Shaping a nanobody for a CopG family protein

How does a binder fit a surface where exposed aromatic rings and backbone groups lie among acidic side chains? Rings invite nonpolar cover, while buried polar groups need partners to replace water. This is the problem posed by a site on a CopG family ribbon-helix-helix protein from Desulfolutivibrio. All structures and binding effects here are computed, and none is measured.

Target sequence: MNAYPALFERNEKGGFVVSFPDLPGCFTEGDTEVEAMTMAVDAMDGYLGLLRSNGEDVPVPSPLSGVAVPPGGFLALVPVPGNDPEPIPVRISVSINQKLLTDIDRRAKREGMTRSGFLAAGARQLLRQLQE

Starting nanobody: QVQLVETGGGLVQAGGSLRLSCAASGNTFNINSMGWYRQAPGKQRELVAAIARRGYTQYADSVQGRFTISRDNAKNAVYLQMNSLTPEDTAVYFCNALRMDRSSEKFYEAYWGQGTQVTVSS

This is the structural model for those sequences.
């Protein structure tokens, strides 16, 4: 299980600013500790995704003992959300408009994906967008 | 789409100062972080400084105390005041913006400027 240390610091309005020593420029905020943690998971996950899409190596997480904590702040380990660690493909049958399917197959081929891979990626993206 | 335009680079003597500016235009809603990265020839791009929407800052150890990042949210602009420059600061400096929008197809997006050359001579 991968997790990155995050520094939580109080802001002037009683909420929190979160930064990641290992992930330069990855910031987020929350009004409560729970909201700040939720936002930190999302920000970290998005940042790691950007690194991967750019072909960059993902930094090795620093140990908590190596991270300085300013007065009034605290450290927490922010877990990397799992990819499905046990992907169990299920065969399904769907009906899709023929023109749409043609467009899907052409684009999937350009991206080096299978039809099922393309559909799954699109579904994940839509699910992410519909949160909240 | 966010477009970033850097200005302020150039040639300066060691010990001197430069001020970099970067303005964001386009869909600038919810730019969560702005900052500066640099890349010297043959080296990896590294963070120089970053600033959150509400003013929290992060600096590379090598520039701490010499560089100051600031941000004007009304202008969607970020500035880097670079003092006490040394030849080790010579690099192309890139403006960066991170936009996080849970309602967007691209939940987390990074934008980069074209880069501006900073050269510090002995």
């Amino acid at each position: 299980m991968n997790a990155y240390p995050a520094l939580f610091e109080r802001n002037e309005k009683g909420g929190f600013v979160v930064s990641f020593p290992d992930l330069p420029g990855c910031f987020t905020e929350g009004d409560t500790e729970v909201e700040a943690m939720t936002m930190a998971v999302d920000a970290m996950d998005g940042y790691l995704g950007l690194l991967r899409s750019n072909g960059e190596d993902v930094p090795v997480p620093s140990p908590l003992s190596g991270v300085a904590v300013p007065p009034g702040g605290f450290l927490a380990l922010v877990p990397v959300p799992g990819n499905d660690p046990e992907p169990i493909p299920v065969r399904i049958s769907v009906s899709i408009n023929q023109k749409l399917l043609t467009d899907i197959d052409r684009r999937a081929k350009r991206e080096g994906m299978t039809r099922s891979g393309f559909l799954a990626a699109g579904a994940r993206q839509l699910l992410r967008q519909l949160q909240e | 789409q966010v477009q970033l335009v850097e200005t302020g680079g150039g040639l300066v003597q060691a010990g001197g100062s430069l001020r970099l500016s970067c303005a964001a235009s386009g869909n600038t809603f919810n730019i969560n972080s702005m900052g500066w990265y640099r890349q010297a020839p043959g080296k990896q791009r590294e963070l120089v400084a970053a600033i959150a929407r509400r003013g929290y800052t992060q600096y590379a150890d090598s520039v701490q105390g010499r560089f100051t990042i600031s941000r004007d949210n009304a202008k969607n602009a970020v500035y880097l005041q670079m003092n006490s420059l040394t030849p080790e600061d010579t690099a192309v400096y890139f403006c960066n913006a991170l936009r996080m929008d849970r309602s967007s197809e691209k939940f987390y997006e990074a934008y980069w400027g074209q880069g501006t050359q900073v050269t510090v001579s002995s």

Numbering runs sequentially along each chain and follows no antibody scheme. CDR1, CDR2 and CDR3 are the nanobody's binding loops. Every substitution is in the nanobody, and each variant is compared with the template, the best design so far, which only a better variant replaces.

Q: Ala52 in CDR2 rests against target Phe27, while Phe107 in CDR3 has no steady partner. Is Ala52 to Val with Phe107 to Ile bad news for binding?

A: Yes, predicted binding suffers. No reliable pose emerges, so contacts cannot explain the loss, though branched valine may crowd the target ring.

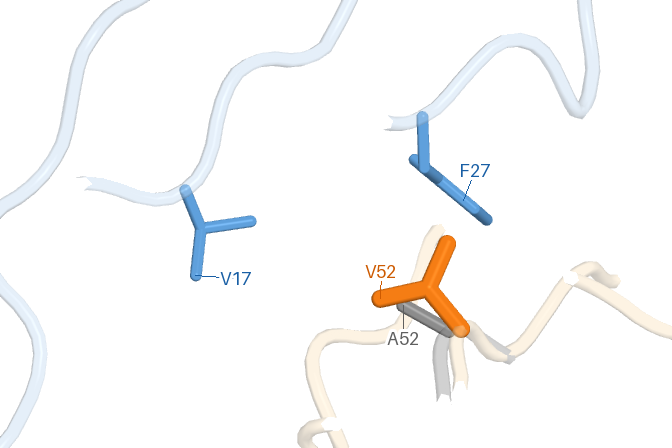
Ala52 to Val on the template's pose, with the old side chain gray, the new one orange, and target Val17 and Phe27 blue. Throughout, dashed lines are the polar contacts of just the one model drawn; only those that persist from model to model count as bonds in the text.

Q: In CDR2, Gln58 meets target Phe27 and hydrogen-bonds to the Gly25 backbone. Met100 in CDR3 grazes target Thr28 and Met39, and Phe29 in CDR1 lacks steady contact. Would Phe29 to Asp, Gln58 to Tyr and Met100 to Tyr hurt?

A: Yes, they are predicted to hurt, and the binder cannot be placed confidently. Losing glutamine's hydrogen bond is one possible cause.

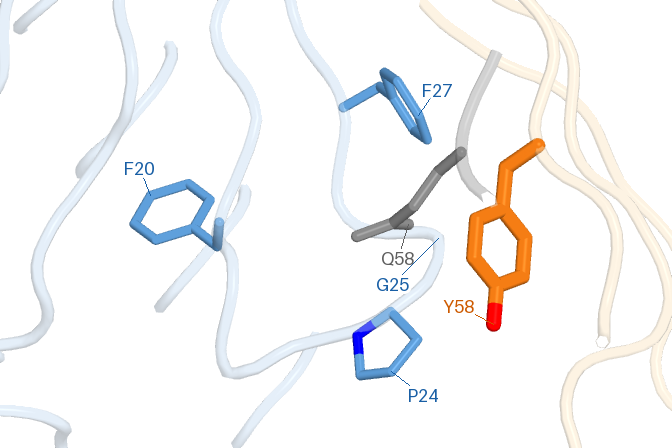
Gln58 to Tyr near target Phe20, Pro24, Gly25 and Phe27.

Q: Arg54 in CDR2 lies against target Glu29, close to the like-charged Lys13. Does Arg54 to Lys make a better or a worse binder?

A: Neither; the prediction stays comparable. Lysine forms a salt bridge with Glu29, but the nearby positive charge remains and binder Tyr56 loses its hydrogen bond to target Glu9, perhaps cancelling any gain.

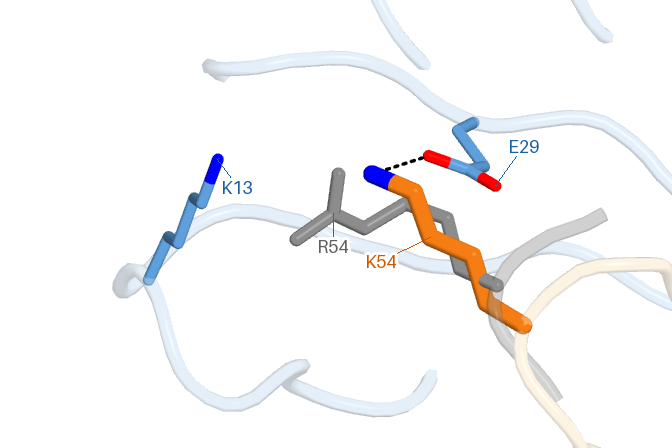
Arg54 to Lys near target Lys13 and Glu29.

Q: Ile51 in CDR2 brushes target Phe27, Gln58 holds target Gly25 and Phe27, and Ser104 in CDR3 has no steady partner. Are Ile51 to Phe, Gln58 to Arg and Ser104 to Tyr bad news?

A: Yes, modelled binding suffers, with no dependable pose. Gln58 is again replaced in a weaker variant, but its role is not isolated.

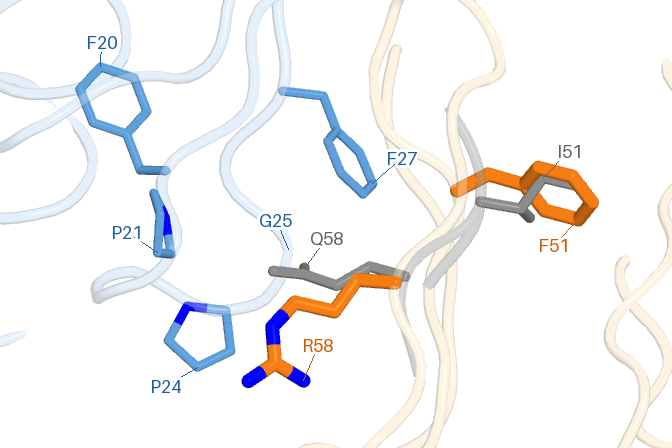
Gln58 to Arg and Ile51 to Phe on the template's pose, near target Gly25 and Phe27.

Q: Arg54 touches target Glu29, while Glu105 in CDR3 makes no lasting contact. Would Arg54 to Asp with Glu105 to Asp hurt how the binder sticks?

A: No, no real effect is expected. Asp54 touches target Val17, and Asp105 stays unengaged. Reversing the charge may simply trade repulsion from target Lys13 for repulsion from Glu29.

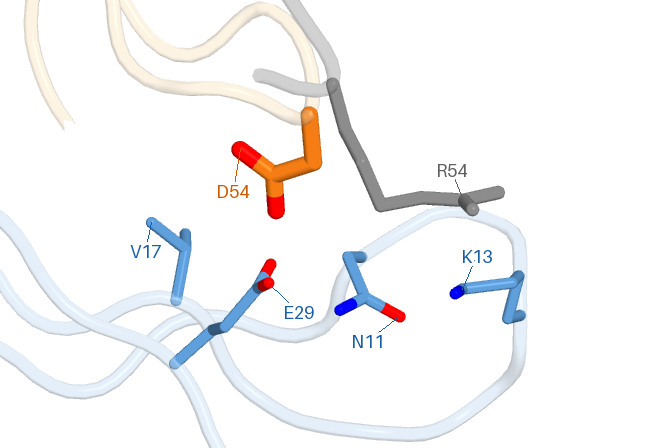
Arg54 to Asp near target Lys13, Val17 and Glu29.

Q: Ser104 has no regular partner on the target. Is the binder better or worse with Ser104 to Asn?

A: Neither; computed binding is comparable. Asparagine only grazes target Arg124, probably too lightly to matter.

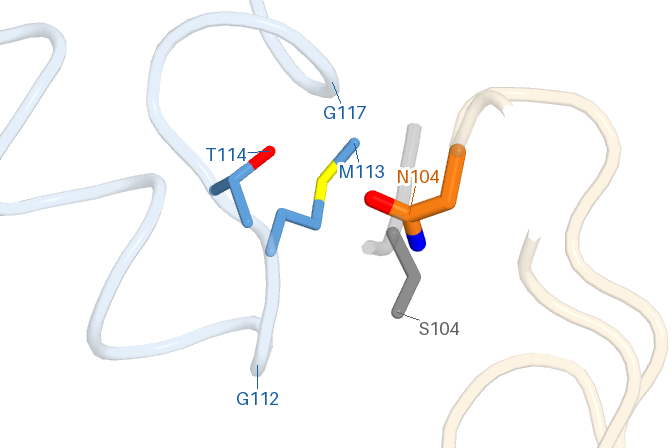
Ser104 to Asn, overlaid on the new pose near target Met113, Thr114 and Gly117.

Q: Ser33 in CDR1 hydrogen-bonds to the target's Gly25 backbone and touches Phe27, while binder Glu105 and Phe107 are unengaged. Are Ser33 to Arg, Glu105 to Met and Phe107 to His bad news?

A: Yes, binding is predicted to suffer, and the pose becomes uncertain. Arginine may be too long for serine's place, though the other substitutions could contribute.

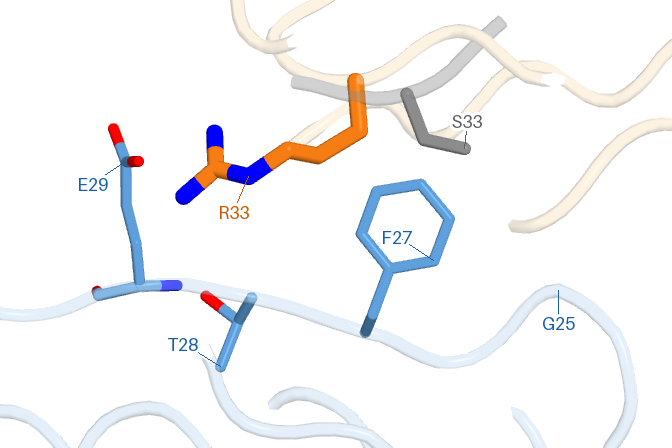
Ser33 to Arg near target Gly25, Phe27, Thr28 and Glu29.

Q: Arg102 in CDR3 forms a salt bridge with target Asp42. Would Arg102 to Tyr hurt, together with Glu105 to Leu and Phe107 to Ser at those unengaged positions?

A: Yes, it is expected to hurt. No convincing complex forms in the model. Tyrosine cannot replace the charge pairing, which may be part of the reason.

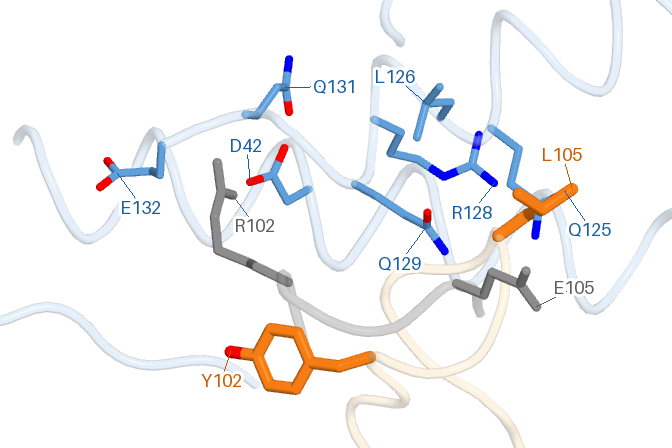
Arg102 to Tyr and Glu105 to Leu on the template's pose, near target Asp42, Arg128 and Glu132.

Q: Tyr56 in CDR2 hydrogen-bonds to target Glu9 and Ser19 and lies against Val17 and Phe27, a ring that binder Ala52 also touches. Does Ala52 to Ile with Tyr56 to Glu give a better or a worse binder?

A: A worse binder, by prediction, with no settled pose. Glutamate removes aromatic surface and could repel Glu9, while isoleucine may add crowding.

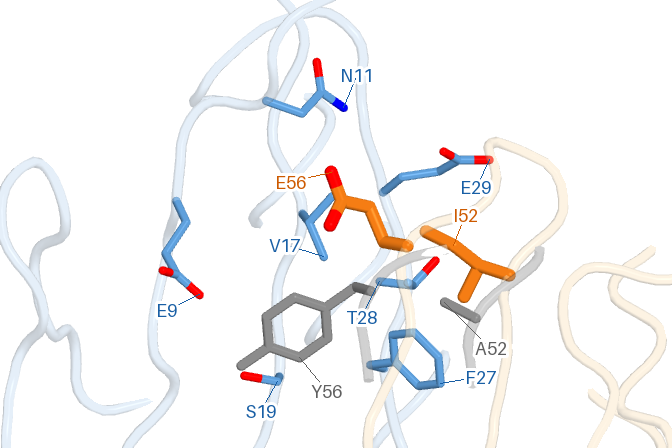
Tyr56 to Glu and Ala52 to Ile near target Glu9, Val17, Ser19 and Phe27.

Q: Ala52 meets target Phe27, and Arg54 meets target Glu29. Is Ala52 to Ser with Arg54 to Phe bad news?

A: No, the prediction is neutral. Both replacements keep those partners, but the binder shifts, and Tyr56 loses its hydrogen bond to target Glu9 and its packing against Ser19 and Phe27. Relief from charge repulsion may offset these losses.

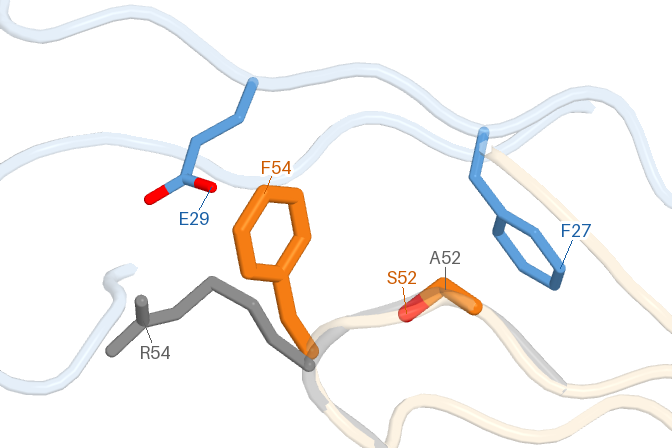
Arg54 to Phe and Ala52 to Ser, overlaid on the new pose near target Phe27 and Glu29.

Q: Ile51 skims target Phe27, Arg54 touches target Glu29, and Arg102 pairs with target Asp42. Would Ile51 to Phe, Arg54 to Ala and Arg102 to Gln hurt?

A: Yes, they are predicted to hurt, leaving no trustworthy pose. Added bulk at 51 and the lost salt bridge are both plausible causes.

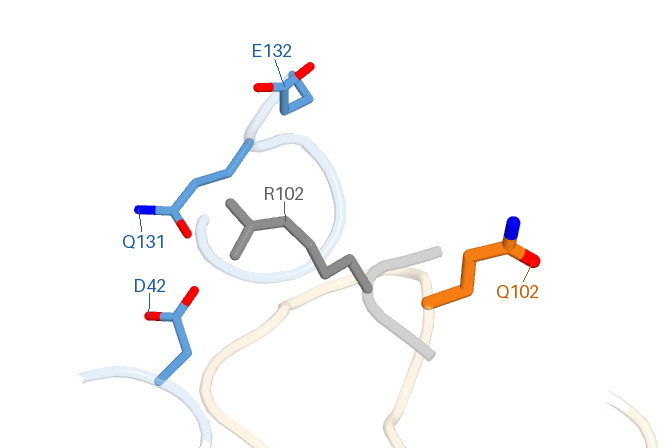
Arg102 to Gln on the template's pose, near target Asp42, Gln131 and Glu132.

Q: Ala52 sits against target Phe27, and Met100 just reaches target Thr28 and Met39. Is the binder better or worse with Ala52 to Asp and Met100 to Phe?

A: Neither; it is modelled as comparable. In a shifted pose, Asp52 still meets Phe27, Phe100 brushes target Asp42, and binder Phe107 reaches target Gly46. Position 52 apparently need not be alanine.

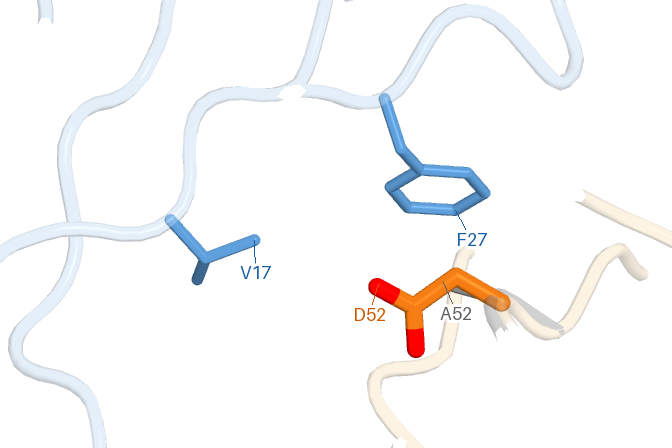
Ala52 to Asp, overlaid on the new pose near target Val17 and Phe27.

Q: Arg54 lies by target Glu29 and Lys13, while Ser103 and Lys106 in CDR3 lack steady contacts. Are Arg54 to Tyr, Ser103 to Val and Lys106 to Arg bad news?

A: No, good news: predicted binding rises greatly, and this variant becomes the template. Tyr54 keeps the Glu29 contact without a positive charge, and Val103 grazes target Ala121. Arg106 lies along the target helix at Asp42, Asp45 and Gly46, forming a salt bridge with Asp45.

The pose shifts, bringing binder Phe107 onto target Cys26 and Phe27 and taking binder Tyr108 off target Gly46 and Tyr47. Arginine's broad, positively charged tip plausibly suits the acidic helix, but this variant cannot apportion the credit.

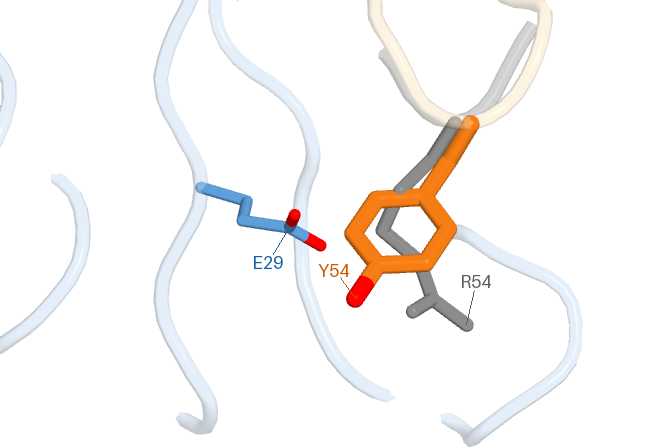
Arg54 to Tyr, overlaid on the new pose near target Glu29.

Q: Glu105 now touches target Met39, while Asn30 in CDR1 has no steady partner. Would Asn30 to Gly with Glu105 to Gly hurt?

A: No, the pair is predicted to help, and both enter the template. Gly105 makes a backbone-to-backbone hydrogen bond with target Ala43, although binder Ala110 leaves target Leu50. Small, flexible glycine may let CDR3 approach the helix. Gly30 stays unengaged but could contribute indirectly.

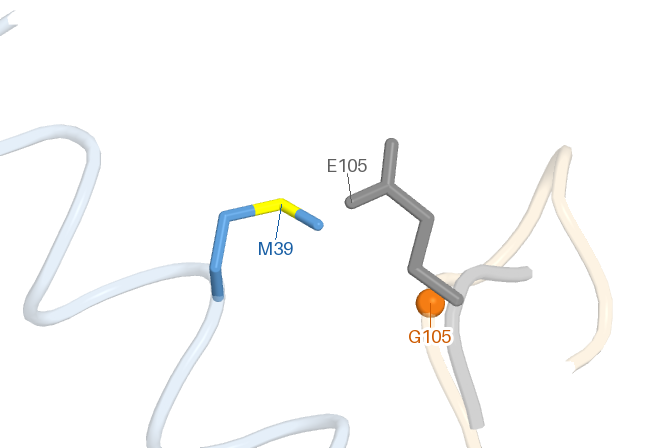
Glu105 to Gly near target Met39.

Q: Phe107 now sits among target Cys26, Phe27, Ala43 and Tyr47. Does Phe107 to Tyr make a better or a worse binder?

A: A better binder in the model, and the new template. The ring gives up Tyr47 but keeps its other neighbours, and a hydrogen bond forms to the Phe27 backbone. The added hydroxyl probably satisfies a polar group beside this nonpolar patch.

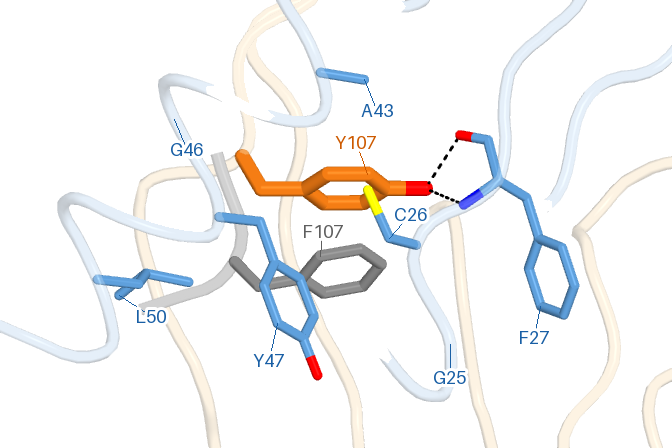
Phe107 to Tyr near target Cys26, Phe27, Ala43 and Tyr47.

Q: Tyr54 now touches target Val17 and Glu29 and hydrogen-bonds to the Thr28 backbone. Binder Ser104 skims target Asp42, and Arg106 pairs with target Asp45. Are Tyr54 to Trp, Ser104 to Met and Arg106 to Asn bad news?

A: Yes, predicted binding suffers badly. Trp54 spreads onto target Phe27 but lacks the hydrogen bond, Met104 brushes target Arg124, and Asn106 keeps target Asp42 and Gly46 without the salt bridge. The binder shifts, and its framework Tyr37 lets go of target Pro24. The lost polar interactions probably outweigh the larger ring's coverage.

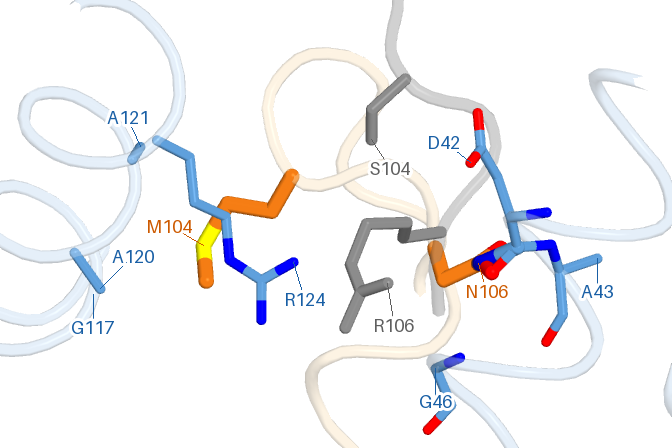
Arg106 to Asn and Ser104 to Met, overlaid on the new pose near target Asp42, Gly46 and Arg124.

Q: Arg106 runs past target Asp42 and Gly46 and forms its salt bridge with Asp45. Would Arg106 to Leu alone hurt?

A: Yes, it is predicted to hurt. Leucine retains only Gly46. This isolates the position and suggests that the acidic helix rewards arginine's charge, reach or both.

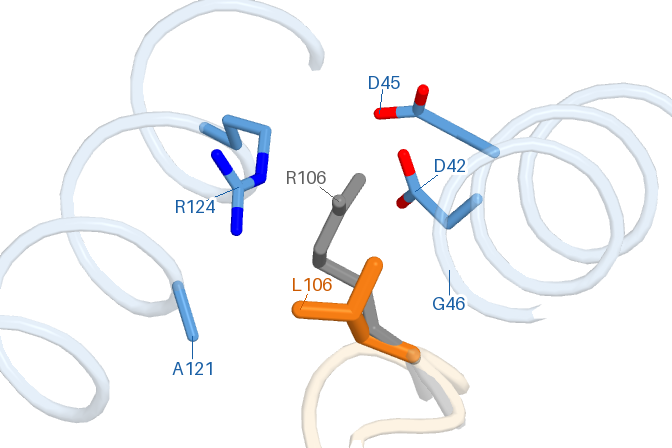
Arg106 to Leu, overlaid on the new pose near target Asp42, Asp45 and Gly46.

Q: Tyr107 nestles against target Cys26, Phe27 and Ala43, hydrogen-bonding to the Phe27 backbone. Is the binder better or worse with Tyr107 to Thr?

A: Far worse, by prediction. Threonine hydrogen-bonds to the target's Ala43 backbone and touches Tyr47, but leaves Cys26 and Phe27. A hydroxyl seems insufficient without the ring that fills the space and positions it.

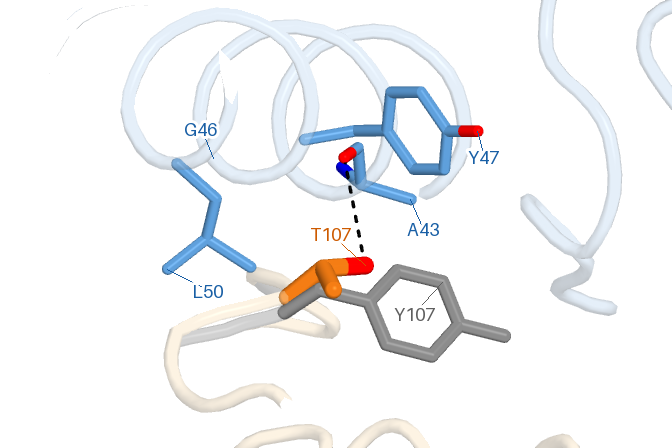
Tyr107 to Thr, overlaid on the new pose near target Ala43, Gly46, Tyr47 and Leu50.

The best design overall carries Asn30 to Gly, Arg54 to Tyr, Ser103 to Val, Glu105 to Gly, Lys106 to Arg and Phe107 to Tyr. It is predicted to bind far better than the start, with a confidently modelled interface.

Final sequence: QVQLVETGGGLVQAGGSLRLSCAASGNTFGINSMGWYRQAPGKQRELVAAIARYGYTQYADSVQGRFTISRDNAKNAVYLQMNSLTPEDTAVYFCNALRMDRVSGRYYEAYWGQGTQVTVSS

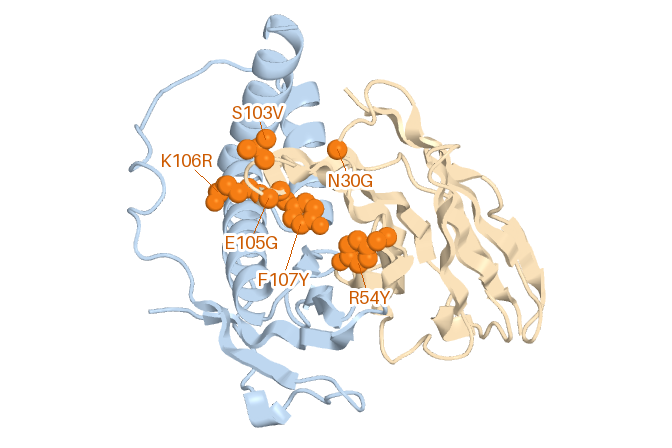
The final complex, with the target pale blue, the binder pale orange and the changed side chains as orange spheres.

The predictions favor a binder that surrounds target Phe27, hydrogen-bonds to the nearby backbone and offers positive charge to the acidic helix. The clearest evidence supports tyrosine at binder position 107, for its ring and hydroxyl together, and arginine at 106, reaching target Asp45. Glycine at 105 and tyrosine at 54 add backbone hydrogen bonds, though neither is tested alone.

The rest of the modelled interface is inherited. Small binder residues Ser33, Ala50 and Ala52 flank target Phe27, and the polar Ser33 and Gln58 bond to the target backbone. Aromatic Tyr56 bonds to target Glu9 and Ser19, Tyr37 and Leu47 hold target Pro24, and Leu98 covers target Tyr47.

The predictions disfavor a shorter, uncharged side chain at 106 and loss of the ring at 107. More tentatively, because these substitutions come in groups, they discourage bulk at 33 or 51, valine or isoleucine at 52, and replacing Tyr56 or Gln58.